Side-chain replacements in a nanobody against a penicillin-binding protein

The target is a penicillin-binding protein from Edwardsiella hoshinae.

Target sequence: MLMRNRMNELHCARGAFTLNNDLFTILILIEESVMDIKISIADASIAPLSPHQYQAYVAELEARVKEVYPESQVLIVHDCGETTFSASGFRDNDEVRIVLHELQQDVRQNGHWRTQS

Starting nanobody, numbered sequentially along the chain: QVQLQESGGGLVQAGGSLRLSCAASGSIYLIDLFGWYRQAPGKEREFVAGIIGNWKTLYADSVKGRFTISRDNDTVYLQMNSLKPEDTAVYYCAASYNYERRGASEMDYWGQGTQVTVSS

All structures and binding effects described here are computed predictions rather than measurements.

1. The variant E100->D + R102->L, in CDR3, is predicted to bind more tightly than the starting nanobody. The shorter D100 gives up a salt bridge to target K38 and stays near the like-charged target D79, but now touches target F24. L102 also meets F24, where arginine had no steady partner. The pose shifts and hydrogen bonds to target H78 and D79 are lost, so nonpolar contact may be outweighing polar losses. Both replacements are kept, making this the parent, the design on which further replacements are made.

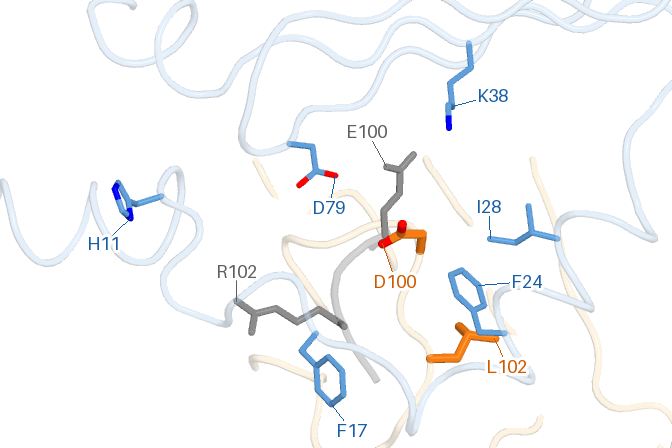
E100->D + R102->L near target F24, K38 and D79, with old side chains gray, new ones orange and target residues blue. These views use one predicted model apiece and draw its polar contacts as dashes; the description keeps to bonds found in a majority of the models.

2. With N98->Y in CDR3, the modelled interface improves. Asparagine only grazes target R14, whereas tyrosine lies against target C12, D43, H78 and D79 and hydrogen-bonds to D43. A broad ring with a polar tip seems to suit this largely polar patch. As the pose adjusts, binder Y97 regains its backbone hydrogen bond to target H78, while binder D108 loses a salt bridge to target R14. This variant becomes the parent.

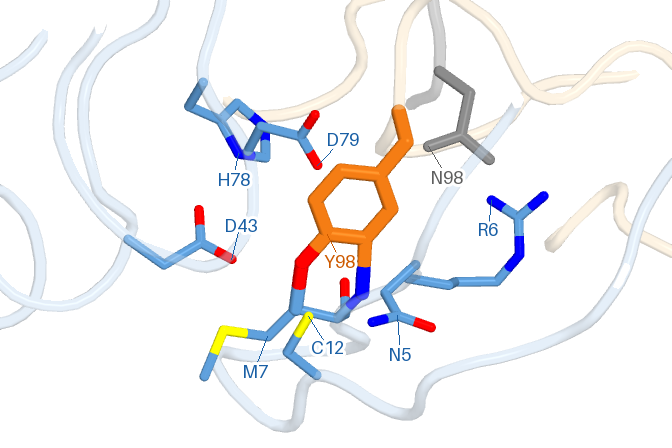
N98->Y with target C12, D43, H78 and D79.

3. Y98->N + D108->Q, both in CDR3, ranks worse than the parent. N98 only brushes target A13 and D79, and the backbone bond from binder Y97 to target H78 disappears. Binder position 108 has no steady contact in either form, so removing the tyrosine is the likelier cause.

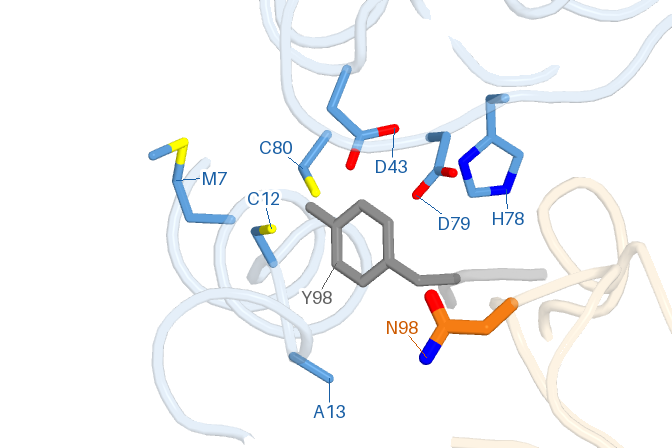
Y98->N with target A13, D43 and D79.

4. L30->H + Y97->Q, in CDR1 and CDR3, is computed to be unfavorable. Both positions keep their backbone hydrogen bonds to target H78, and Q97 also rests against that residue. Histidine, however, loses the leucine's contacts with target L10 and Y54. That lost hydrophobic packing is a plausible cost, although the two replacements are not tested separately.

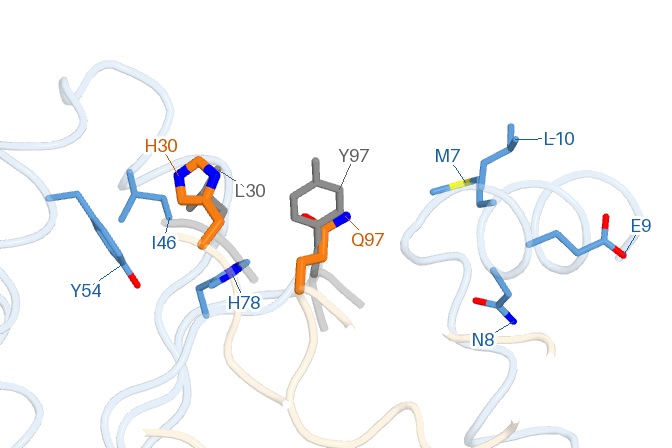
L30->H + Y97->Q with target L10, Y54 and H78.

5. L30->Y + L58->T, in CDR1 and CDR2, is predicted to bind much more weakly. Y30 preserves the leucine's contacts, but the pose shifts and binder Y29 comes away from target Y54. The smaller, more polar T58 no longer reaches target F24. Losing contact with either aromatic residue could contribute.

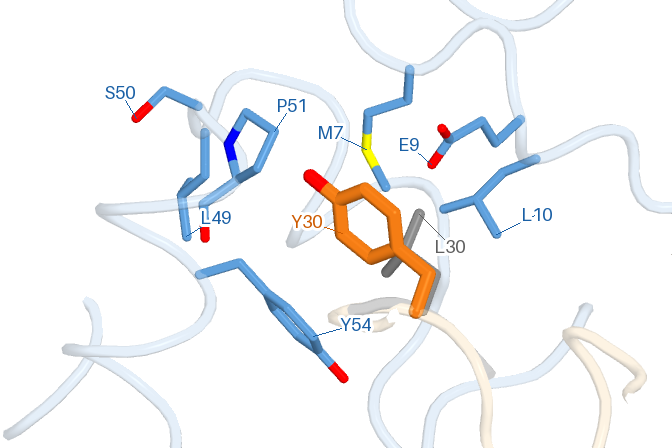
L30->Y with target L10, P51 and Y54.

6. D32->E + Y98->N, in CDR1 and CDR3, is far inferior by the score. The variant cannot be placed reliably on the target, so its contacts are unknown. In the parent, D32 touches target V77 and hydrogen-bonds to the backbone of target H78. Lengthening it while removing the binder's Y98 ring may disturb two holds on the same strand.

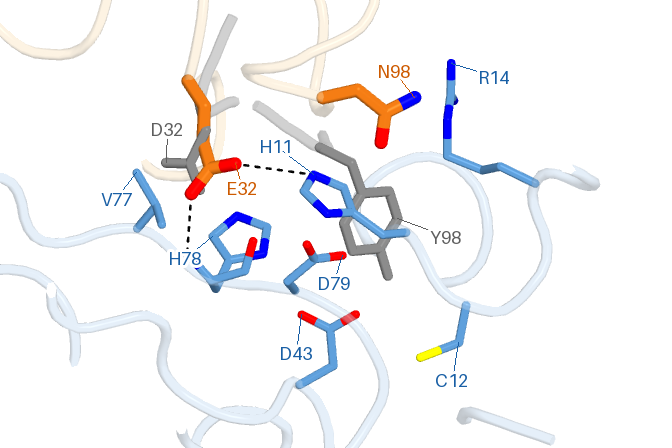
D32->E + Y98->N with target D43, V77 and H78.

7. Pairing L30->R + Y98->N, again in CDR1 and CDR3, gives a variant that ranks far worse. No trustworthy binding geometry emerges. A charged side chain replaces the leucine that sat against target L10 and Y54, and the tyrosine that bonded to target D43 is gone. The penalty cannot be divided between them.

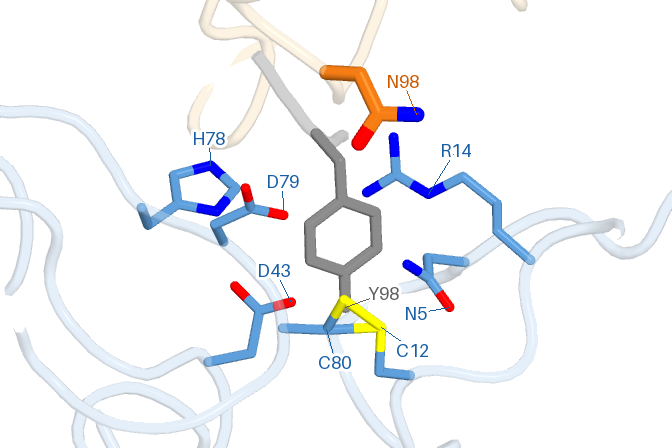
Y98->N with target C12, D43 and H78.

8. The adjacent CDR3 replacements Y99->K + D100->W are computed to be strongly unfavorable, and the pose is uncertain. The parent's Y99 lies against target K38 and V77 and hydrogen-bonds to K38, so a lysine here might face a like charge. Tryptophan removes the acid near target D79 but adds considerable bulk.

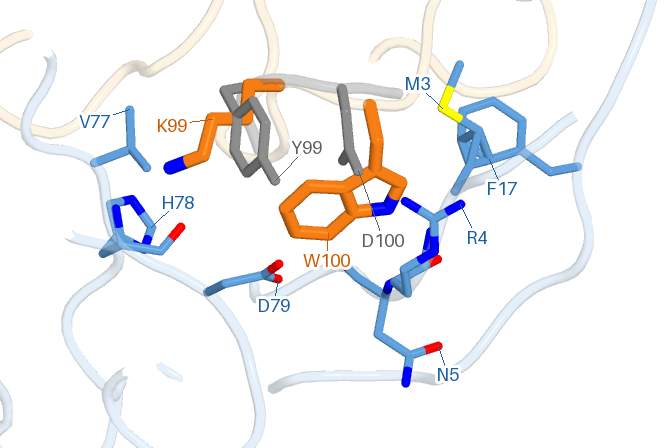
Y99->K + D100->W laid onto the parent's pose, with target F17, V77 and D79.

9. With D32->E + L58->I, in CDR1 and CDR2, the modelled interface deteriorates. E32 keeps the aspartate's contacts and adds packing and a hydrogen bond with target H78, while I58 still meets target F24. The pose shifts, bringing binder R101 against target R14 but costing binder W55 its contact with target V74, including a hydrogen bond to that backbone. A local gain may thus be paid for elsewhere along the strand.

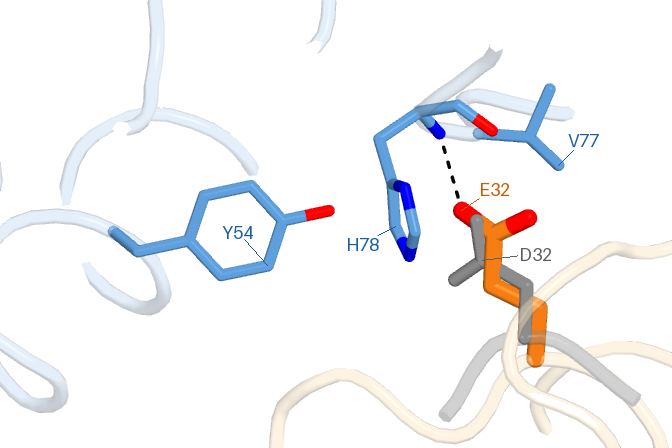
D32->E with target Y54, V77 and H78.

10. Y29->F + L30->R, both in CDR1, is predicted to bind far more weakly, with no dependable pose. In the parent these residues cover target L10, P51, Y54 and Q55. Phenylalanine removes only a hydroxyl, whereas arginine brings charge to a mostly nonpolar surface. Arginine is therefore the more suspect, though neither is isolated.

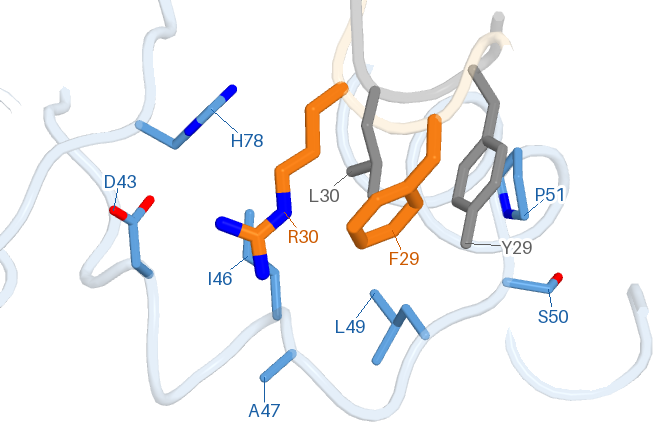
Y29->F + L30->R with target I46, P51 and H78.

11. Y98->I + R101->S, in CDR3, ranks far worse than the parent. Its position on the target is unresolved, leaving only the old contacts to reason from. Binder R101 has just a glancing contact with target D79, while Y98 supplies broad packing and a side-chain hydrogen bond that isoleucine cannot make. Losing positive charge near D79 may add to the cost.

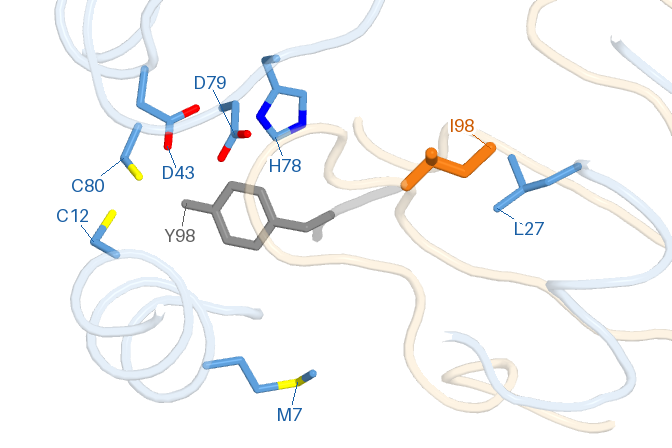
Y98->I with target C12, D43 and D79.

12. L102->V in CDR3 leaves predicted binding about the same. The pose shifts, and valine touches target L23 instead of the neighboring F24. One hydrophobic contact apparently substitutes for another. The parent keeps L102.

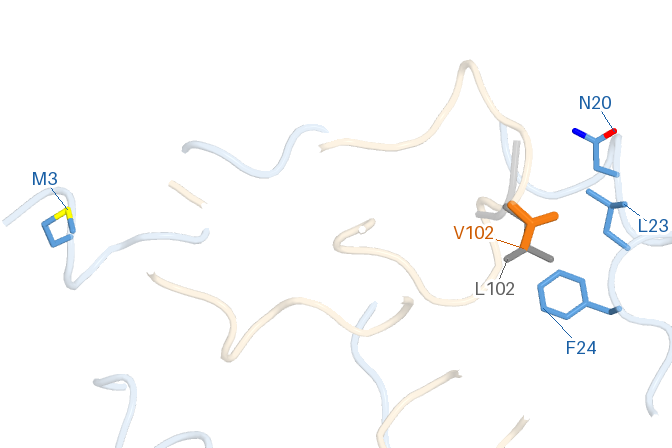
L102->V with target L23 and F24.

13. For Y98->H + D100->M, in CDR3, the modelled interface deteriorates sharply. Histidine only skims target D43, D79 and C80, without the tyrosine's hydrogen bond, which suggests that a smaller ring is insufficient. Methionine removes the like charge beside target D79 but makes only faint contact with target T25. Any electrostatic relief fails to rescue the pair.

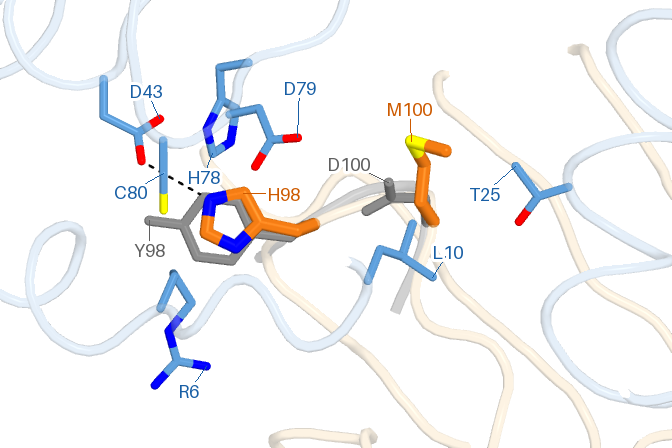
Y98->H + D100->M with target T25, D43 and D79.

14. The single CDR3 replacement Y98->I is inferior by the score. Isoleucine settles against target H11 instead of the tyrosine's partners, and binder Y97 loses its backbone bond to target H78. This isolates the value of the tyrosine. The drop is smaller than in variant 11, suggesting that R101->S contributes there despite the arginine's slight contact.

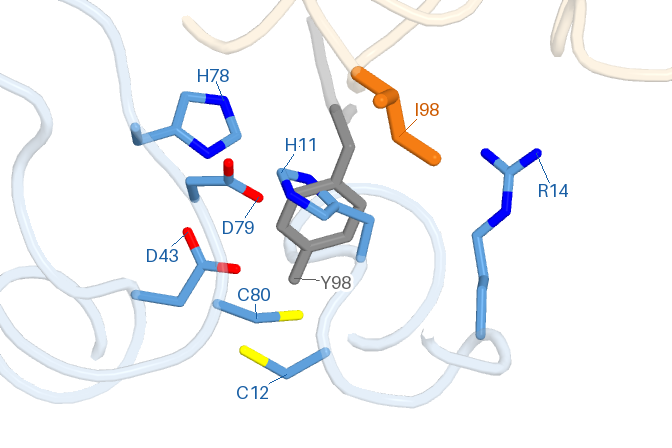
Y98->I with target H11, D43 and H78.

15. I52->V in CDR2 is computed to be roughly neutral. Both side chains rest on target L75, so the extra carbon of isoleucine appears dispensable. The parent retains I52.

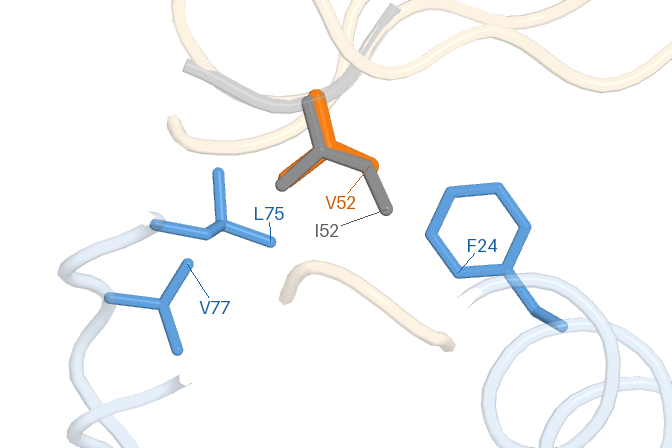
I52->V with target F24, L75 and V77.

16. Y99->N + D100->F, in CDR3, is predicted to bind much more weakly and yields no reliable pose. Asparagine is probably too small to span target K38 and V77 as tyrosine does. As in variant 8, though, losing the ring at binder position 99 cannot be separated from adding one at 100.

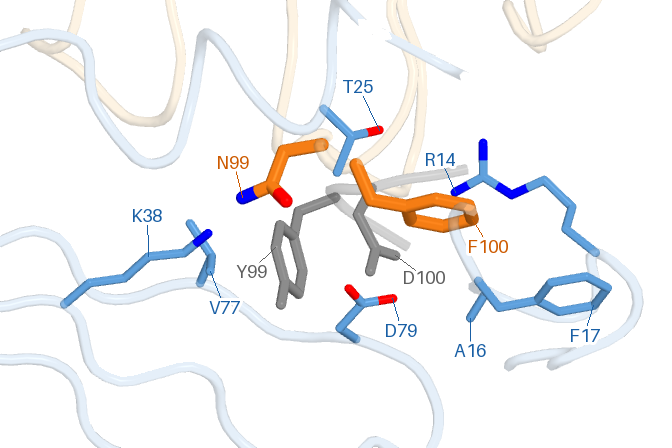
Y99->N + D100->F with target K38, V77 and D79.

The best design overall is variant 2, which carries N98->Y + E100->D + R102->L. It ranks far better than the starting nanobody, and its interface is predicted with confidence.

Final sequence: QVQLQESGGGLVQAGGSLRLSCAASGSIYLIDLFGWYRQAPGKEREFVAGIIGNWKTLYADSVKGRFTISRDNDTVYLQMNSLKPEDTAVYYCAASYYYDRLGASEMDYWGQGTQVTVSS

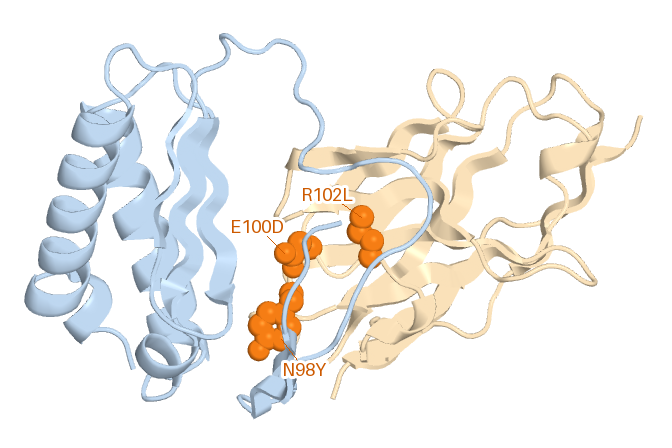
The whole final complex, with the target pale blue, the binder pale orange and side chains that differ from the start as orange spheres.

Against this target, the predictions favor a binder that follows the strand from target Q73 to D79. Binder W55 and D32 hydrogen-bond to its backbone, the backbones of binder L30 and Y97 bond to target H78, and either isoleucine or valine at binder position 52 covers target L75. The clearest preference is for tyrosine at binder position 98, where the ring packs broadly and the hydroxyl can reach target D43.

Around this core, the predictions favor aliphatic side chains at binder positions 58 and 102, near target F24, with leucine and valine about equal at 102. They also support keeping binder Y29 and L30 against target Y54, and binder Y99 across target K38 and V77, although that evidence comes from paired replacements.

The predictions argue most directly against smaller side chains at binder position 98. Less certainly, they disfavor charged or aromatic residues at 30, a longer acid at 32, and large hydrophobic residues at 100. Binder D100 remains close to target D79, and whether removing that like charge alone would help is untested.